Minibinder substitutions against a Leptospira methyltransferase

The starting design is a 71-residue minibinder that lays one strand alongside a strand of its target, ribosomal RNA small subunit methyltransferase I from Leptospira biflexa serovar Patoc. All structures and outcomes here are computed, not measured, and real binding may differ.

Target sequence: MAYKREKGLLYVVATPIGNMGDITLRAIDVLKEVDLVLCESAKETKSLFHKLGISTPVLALYKDHSETPFANVLEQLKQGKSMALVSDAGTPGVSDPGSQMVRTARENGISIVPVPGASALTALLSVSGFQVNPTYFLGFLSEKPSKKRRELERAREIEGLIVFYESVHKLPRLYPILEELFPETEVLMGRELTKAFEEVVYYANPRELANNPPNAKGEFVFLLNHRKKSLKGNSDSTDM

Starting design: GEEEKTKKMAEIAKEFGLELKVEDDEDSGRPFYFFYIKNISIIDELLAEIRKRGFTEEDLTFVGLILVPEN

The two are predicted to dock like this:
């Protein structure tokens, strides 16, 4: 039994980042019950849904970045349709289309409901053993070396964990910047998290990472433990 | 089998004036059917017609929609 509300609901639903076992029971229930699922890639989303036995219609919006697709979706939500928003992997909201849809729906009085789940960010944080407060999440770094450097320079201004995503093809450009800006900083690298060839590797500093690089496949999450290091035999961290 | 389902999906797309894109699913080897639509208001009618033609709920797991601009 499903009741349609006077105004519709927009669920923001996390999906696996590489392992089907990471979808939540609530995500499955919501995805089966909504009237329409909004996504980035119709093929990626239908592939997941087929494996889960979900026949709910899936609509890809990313091909048209105009306001027209949002107006159509919003009209249906106002009429009482319920919808779910998913990304290709993990938790929606890091892409412009997803965050814009959420903002537009909220501005028009549509209830926005999170359905939590897999996230590469929280997965790597949870196994880091580092003090996580504060954490400065950069998302994917810019492709241009000068912009990438500036992003990391700005992040360097704040003590705490610095977290970012990177693709394998960009690692050679990344390593020299990390060696220069964070020469003494501990690094935790997660590669292909939740997948068969997952790696989680600790490095005492970026030079160690550059000299012992991970396998050159897939998507990466990096944590930089950007804090003053403790000196041996000294419980007072103010000693330099 | 799958050739017959693809012919029926193409007939439905033609009747609705929609472009149909057929892509194989890497895992199952079965085709996905992607209907390019210009307005989401037609979704219920489209899916109803697909069901009327004898497609099961399992078959519908291979049907997707892509919203495209009218211009």
């Amino acid at each position: 039994m499903a009741y349609k509300r006077e105004k519709g609901l927009l669920y923001v639903v996390a999906t696996p980042i590489g392992n089907m076992g990471d979808i939540t029971l609530r995500a499955i229930d919501v995805l089966k019950e909504v009237d329409l699922v909004l996504c980035e890639s119709a093929k990626e989303t239908k592939s997941l849904f087929h494996k889960l036995g979900i026949s709910t219609p899936v609509l890809a919006l990313y091909k048209d970045h105009s306001e027209t697709p949002f107006a159509n979706v919003l009209e249906q939500l106002k009429q009482g349709k319920s919808m779910a928003l998913v990304s290709d992997a993990g938790t929606p909201g890091v892409s412009d289309p997803g965050s814009q849809m959420v903002r537009t729906a909220r501005e028009n009085g549509i209830s926005i409901v999170p359905v939590p789940g897999a996230s590469a960010l929280t997965a790597l944080l949870s196994v880091s053993g580092f003090q996580v407060n504060p954490t400065y999440f950069l998302g994917f770094l810019s492709e241009k070396p000068s912009k990438k450097r500036r992003e990391l320079e700005r992040a360097r201004e704040i003590e705490g964990l610095i977290v970012f995503y990177e693709s394998v093809h960009k690692l050679p450009r990344l390593y020299p910047i990390l060696e220069e800006l964070f020469p003494e900083t501990e690094v935790l690298m997660g590669r292909e998290l939740t997948k068969a060839f997952e790696e989680v590797v600790y490095y005492a500093n970026p030079r160690e990472l550059a000299n012992n690089p991970p396998n050159a496949k897939g998507e990466f999450v990096f944590l930089l433990n950007h804090r003053k290091k403790s000196l041996k035999g000294n419980s007072d961290s103010t000693d330099m | 089998g799958e050739e017959e389902k693809t012919k029926k999906m193409a007939e439905i797309a033609k009747e609705f004036g929609l472009e149909l894109k057929v892509e194989d699913d890497e895992d199952s080897g079965r085709p996905f059917y992607f209907f390019y639509i210009k307005n989401i208001s037609i979704i219920d009618e489209l899916l109803a017609e697909i069901r009327k033609r004898g497609f099961t709920e399992e078959d519908l797991t291979f049907v997707g929609l892509i919203l495209v601009p009218e211009n």

In the binder's third strand, L65 and L67 form backbone hydrogen bonds with the target at V58 and A60. On one side, binder I40, I43 and L47 cover a patch that includes target L36, P57 and L59. On the other, binder F32, F34, T61 and F62 meet the target helix running from A42 to K51. Each round modifies the reference, the best design so far. Substitutions are always in the binder, and target residues are marked as such.

Round 1. D27E leaves predicted affinity about level. The longer acid keeps the salt bridge to target K51, though it no longer rests against that side chain.

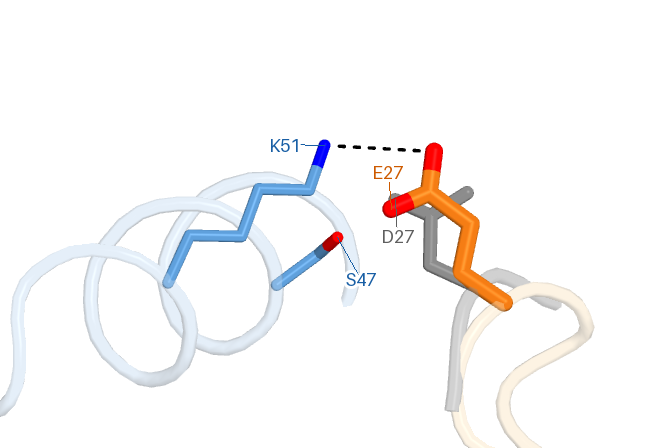
D27E near target S47 and K51, with the old side chain gray, the new one orange and target residues blue. In every panel, a dashed line is a polar contact in that particular model; the description keeps to bonds found in a majority of the models.

Round 2. E15Q ranks about the same as the reference. This position in the first helix has no lasting target contact as either acid or amide, which probably explains why its charge matters little.

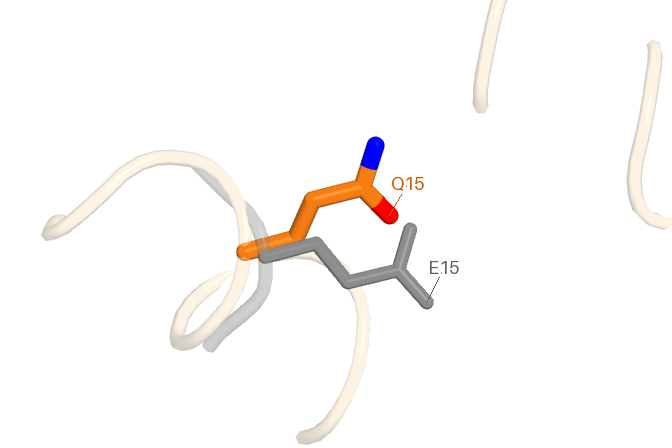
E15Q, with no target residue close enough to draw.

Round 3. D27Q+Y36Q makes little difference to predicted binding. Neutral Q27 only grazes target K51, E23 loses its salt bridge to target K43, and position 36 stays out of contact. The bridges to these lysines appear dispensable here.

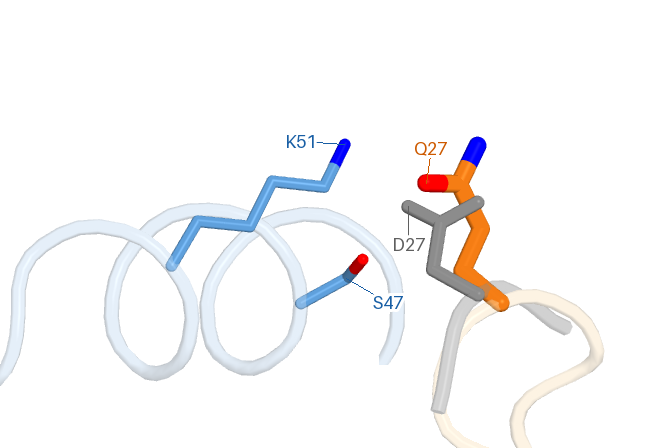
D27Q beside target S47 and K51.

Round 4. With L47V+G64A, predicted affinity rises, and this design becomes the reference. In the third strand, glycine only skims target K46 and V58, whereas alanine settles against that lysine. In the second helix, the shorter V47 draws back from target P57. The added methyl group plausibly fills a small gap, but neither substitution is tested alone.

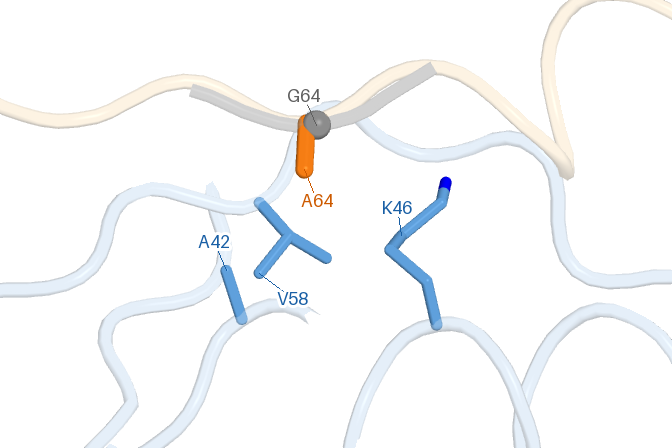
G64A with target A42, K46 and V58.

Round 5. L65M+I66L ranks level with the reference. Methionine preserves the backbone pairing and the contact with target L59, while L66 sits closer to target A42 and A60 than isoleucine does. These strand positions seem to accept other hydrophobic shapes without benefiting.

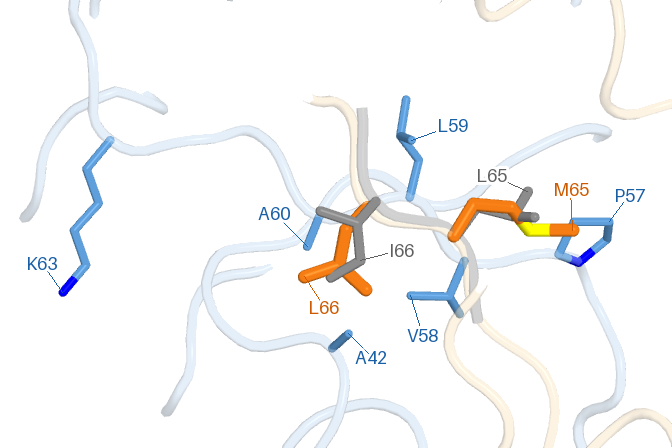
L65M+I66L along target A42, P57, V58, L59 and A60.

Round 6. F34G+Y36D is predicted to diminish binding. Glycine removes the second-strand ring that covers target A42 and K43, and the salt bridges from E23 and E27 disappear. Position 36 makes no steady contact either way. Lost packing and a less stable strand are both plausible causes.

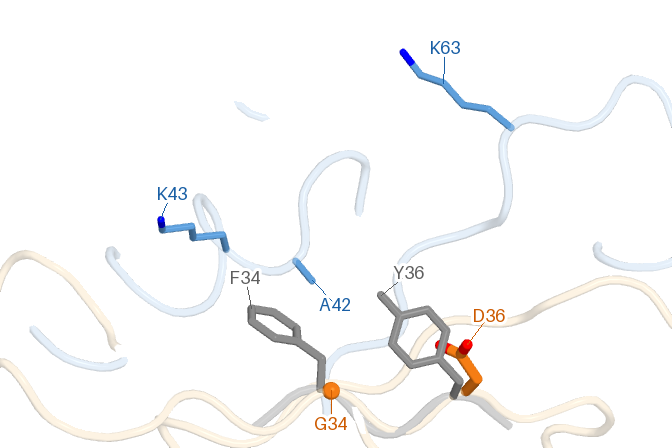
F34G+Y36D near target A42, K43 and K63.

Round 7. G1S leaves the ranking essentially unchanged. Neither glycine nor serine at the binder's amino terminus engages the target.

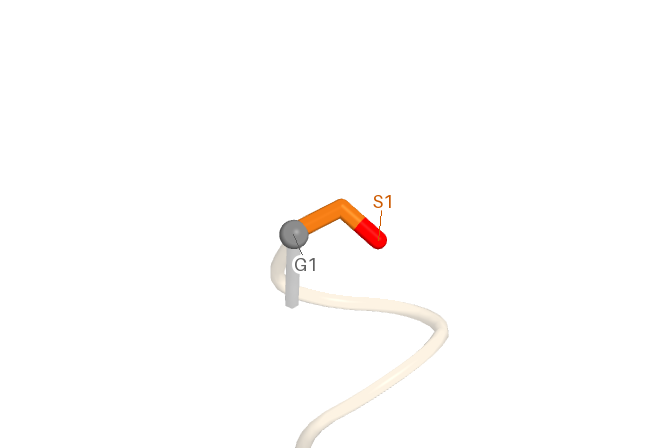
G1S, with no target residue within drawing range.

Round 8. Y36K+I37W ranks far worse. I37 lies against target L59, but tryptophan finds no stable contact, and I40 loses that leucine too. Position 36 remains off the interface. The bulky indole probably fits poorly here, although K36 may share responsibility.

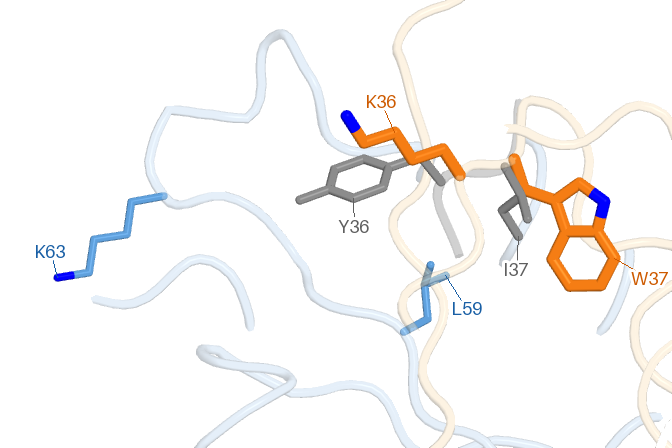
Y36K+I37W with target L59 and K63.

Round 9. I40V raises predicted affinity slightly and is carried forward. In the second helix, valine gives up target L59, keeps target N72, V73 and Q76, and adds a backbone hydrogen bond to that asparagine. V47 also closes onto target P57, suggesting that the smaller side chain lets the helix seat more closely.

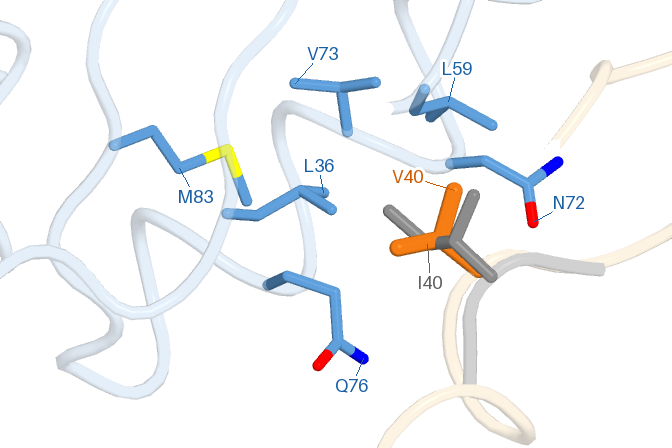
I40V among target L36, L59, N72, V73 and Q76.

Round 10. D27E+F62L is predicted to boost binding and becomes the reference. E27 retains the salt bridge to target K51, and leucine replaces phenylalanine against target H50. Nearby, F32 gains that histidine and T61 reaches target G53. Since D27E alone is neutral in round 1, F62L is the likelier contributor, perhaps by making room for its neighbours, though the background has changed.

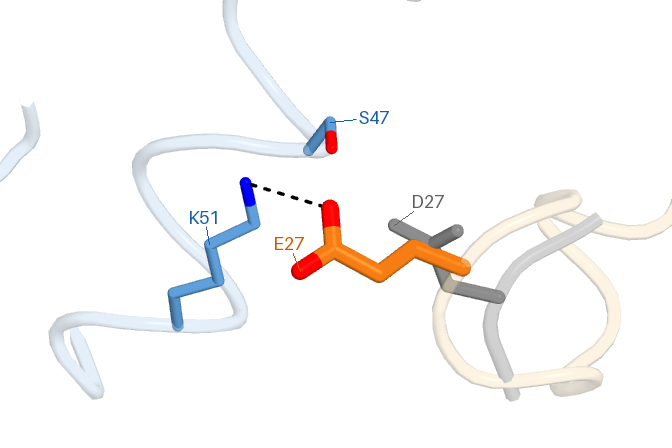
D27E alongside target S47 and K51.

Round 11. With F32I+L62W, predicted affinity falls steeply. F32 spans target K46, S47 and H50, whereas isoleucine meets only target K43. W62 still touches the histidine, but L67 loses its backbone pairing with target A60. Losing a ring on the strand and adding bulk beside it may shift the binder, though the effects cannot be separated.

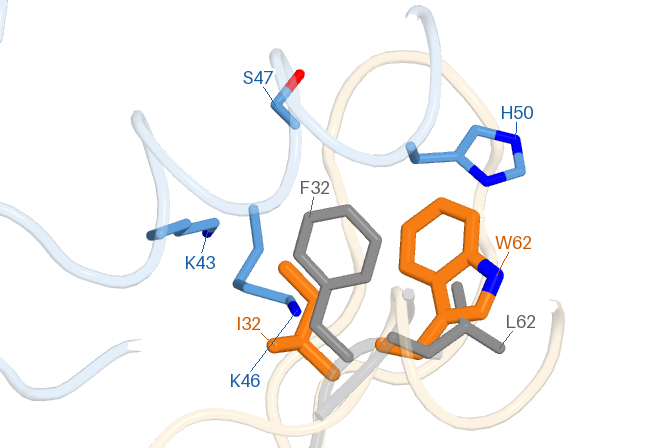
F32I+L62W against target K43, K46, S47 and H50.

Round 12. F34Y+L62E ranks worse. Tyrosine keeps target A42 but loses target K43, and glutamate only brushes target H50, where leucine fits snugly. Both substitutions add polarity, which may suit this helix face less well than nonpolar packing.

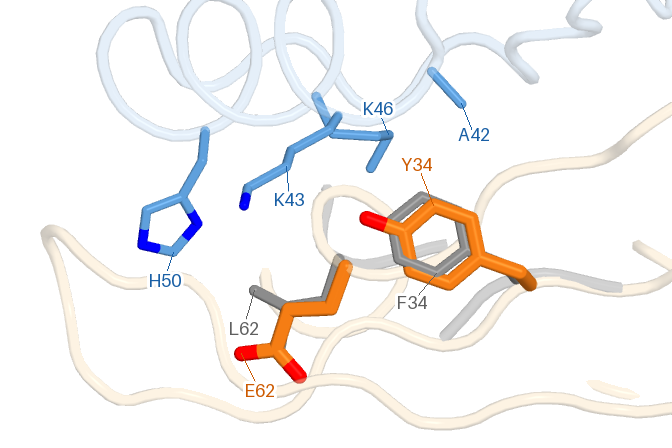
F34Y+L62E with target A42, K43, K46 and H50.

Round 13. K38L+T61I lowers predicted affinity. Loop position 38 has only glancing contact with target N72 in either form. In the third helix, isoleucine lacks the hydroxyl of T61 and loses both the hydrogen bond to target H50 and contact with target I54. The L60 backbone also releases target K46. Position 61 therefore seems the likelier cause.

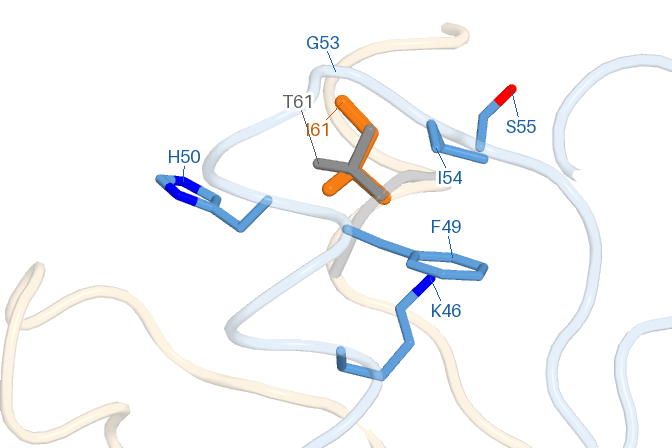
T61I amid target K46, H50, G53, I54 and S55.

Round 14. T61Y+P69Y is predicted to diminish binding. Y61 leans on target F49 and H50 but gives up threonine's hydrogen bonds and its fit against the target loop from G53 to S55. In the binder's tail, Y69 trades target Y62 for target S66, T68 and P69. The new contacts apparently do not repay the losses.

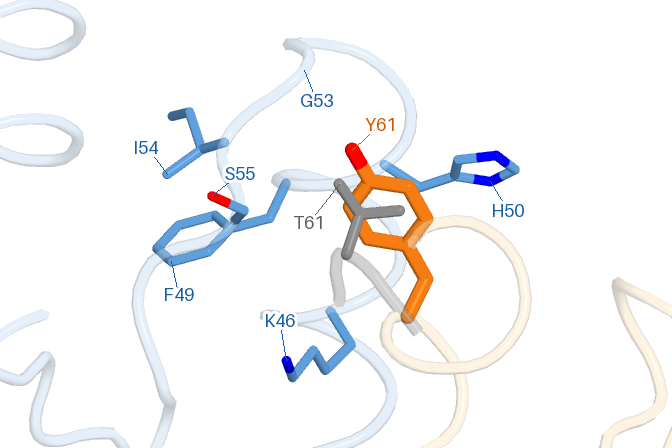
T61Y near target F49, H50, G53, I54 and S55.

Round 15. V68M+P69I ranks worse than the reference. Both tail positions let go of target Y62: methionine finds no steady partner, and isoleucine moves to target E67 and P69. Binder L67 also loses target L61. Proline's rigidity may help hold the end of the paired strand in place.

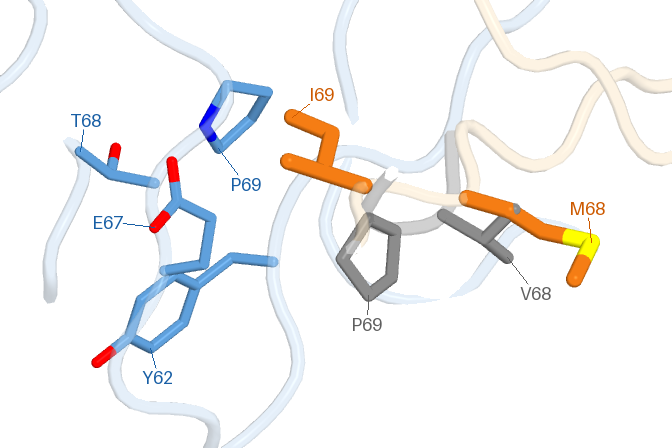
V68M+P69I beside target Y62, E67, T68 and P69.

Round 16. For L60S+L67W, predicted affinity falls sharply. L67 rests on target L59 and L61 and pairs with the backbone of target A60 and Y62. Tryptophan turns toward target H65, T68 and P69, giving up target L61 and Y62. Meanwhile, S60 loses the backbone hydrogen bond to target K46. Either disruption could account for the drop.

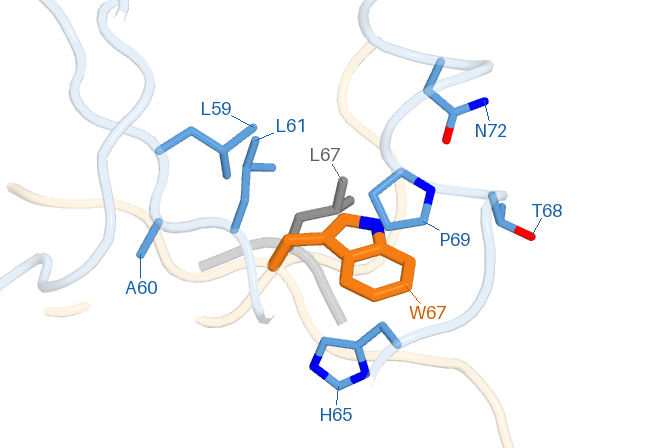
L67W with target L59, A60, L61, H65, T68 and P69.

Round 17. E58D has no appreciable effect on predicted binding. Glutamate in the third helix has no persistent target contact, and aspartate merely grazes target H50, consistent with a peripheral position.

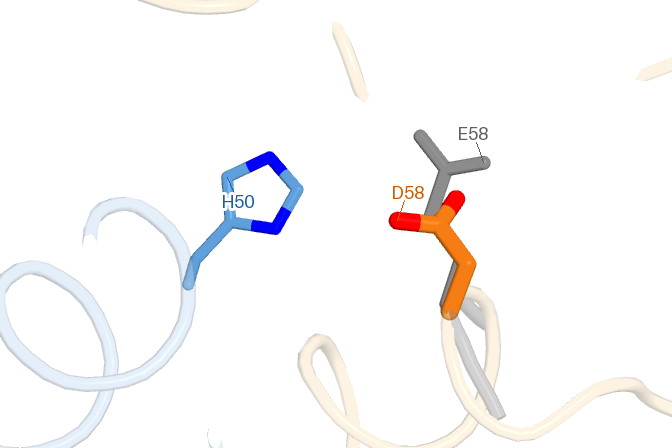
E58D near target H50.

Round 18. N39S+V40L ranks worse. The hydrogen bonds from N39 and the V40 backbone to target N72 both vanish. Leucine reaches target L59, while L67 loses that residue and its pairing with target A60. The longer side chain may crowd the strand, though the lost asparagine could matter as much.

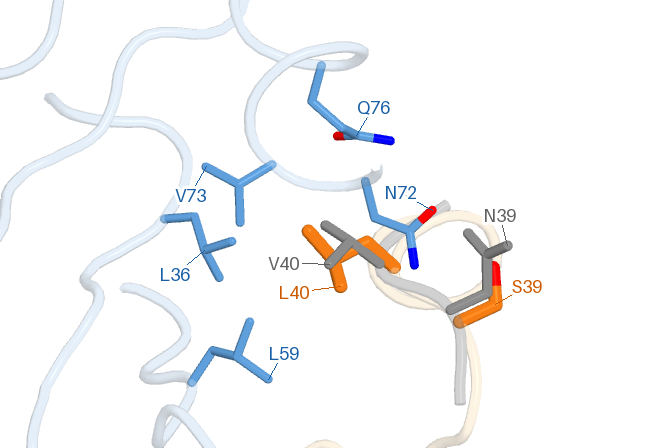
N39S+V40L among target L59, N72, V73 and Q76.

Round 19. With V40I+I66Q, predicted affinity holds about steady, and the reference stays. I40 regains target L59 but loses the backbone bond to target N72. Q66 replaces loose contacts with hydrogen bonds to the backbone of target A60 and L61. These might offset a small cost from reversing round 9.

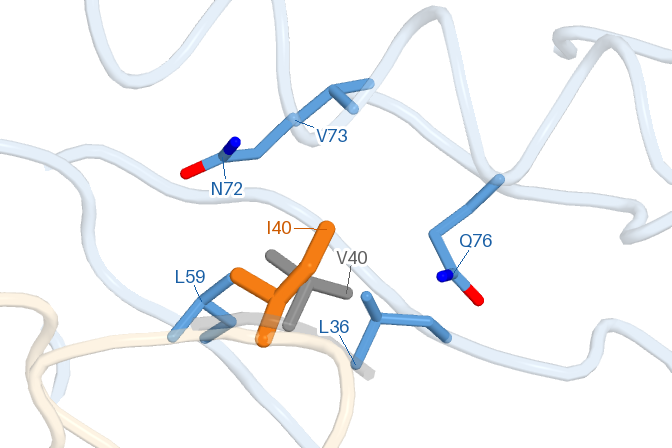
V40I with target L36, L59, N72, V73 and Q76.

The best design overall is the reference from round 10, carrying D27E+I40V+L47V+F62L+G64A. It ranks far better than the start, and its interface is predicted with confidence.

Final design: GEEEKTKKMAEIAKEFGLELKVEDDEESGRPFYFFYIKNVSIIDELVAEIRKRGFTEEDLTLVALILVPEN

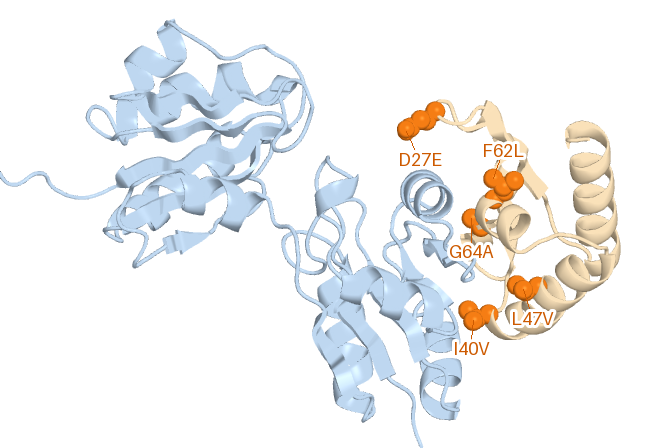
The final complex, with the target pale blue, the binder pale orange and side chains that differ from the start as orange spheres.

For this target, the predictions favor a binder strand whose positions 65 and 67 pair with the backbone of target V58, A60 and Y62. Leucine or methionine serves at 65, and the best design has alanine at 64, leucine at 67 and proline at 69. Against the target helix, they favor phenylalanines at 32 and 34, leucine at 62, and a threonine at 61 that can hydrogen-bond to target H50. Around target P57, L59 and N72, they favor compact aliphatic side chains (I37, V40 and V47), with N39 as a polar partner. The charge at 27 seems to matter little.

Designs rank worse when they remove those phenylalanine rings, enlarge T61, replace the tail proline or shed the hydrogen bonds to target N72 altogether, and far worse with tryptophan at 37, 62 or 67. Most of this evidence comes from paired substitutions, so individual preferences are inferred, but the pattern favors modest, close-fitting side chains that leave the backbone pairing intact.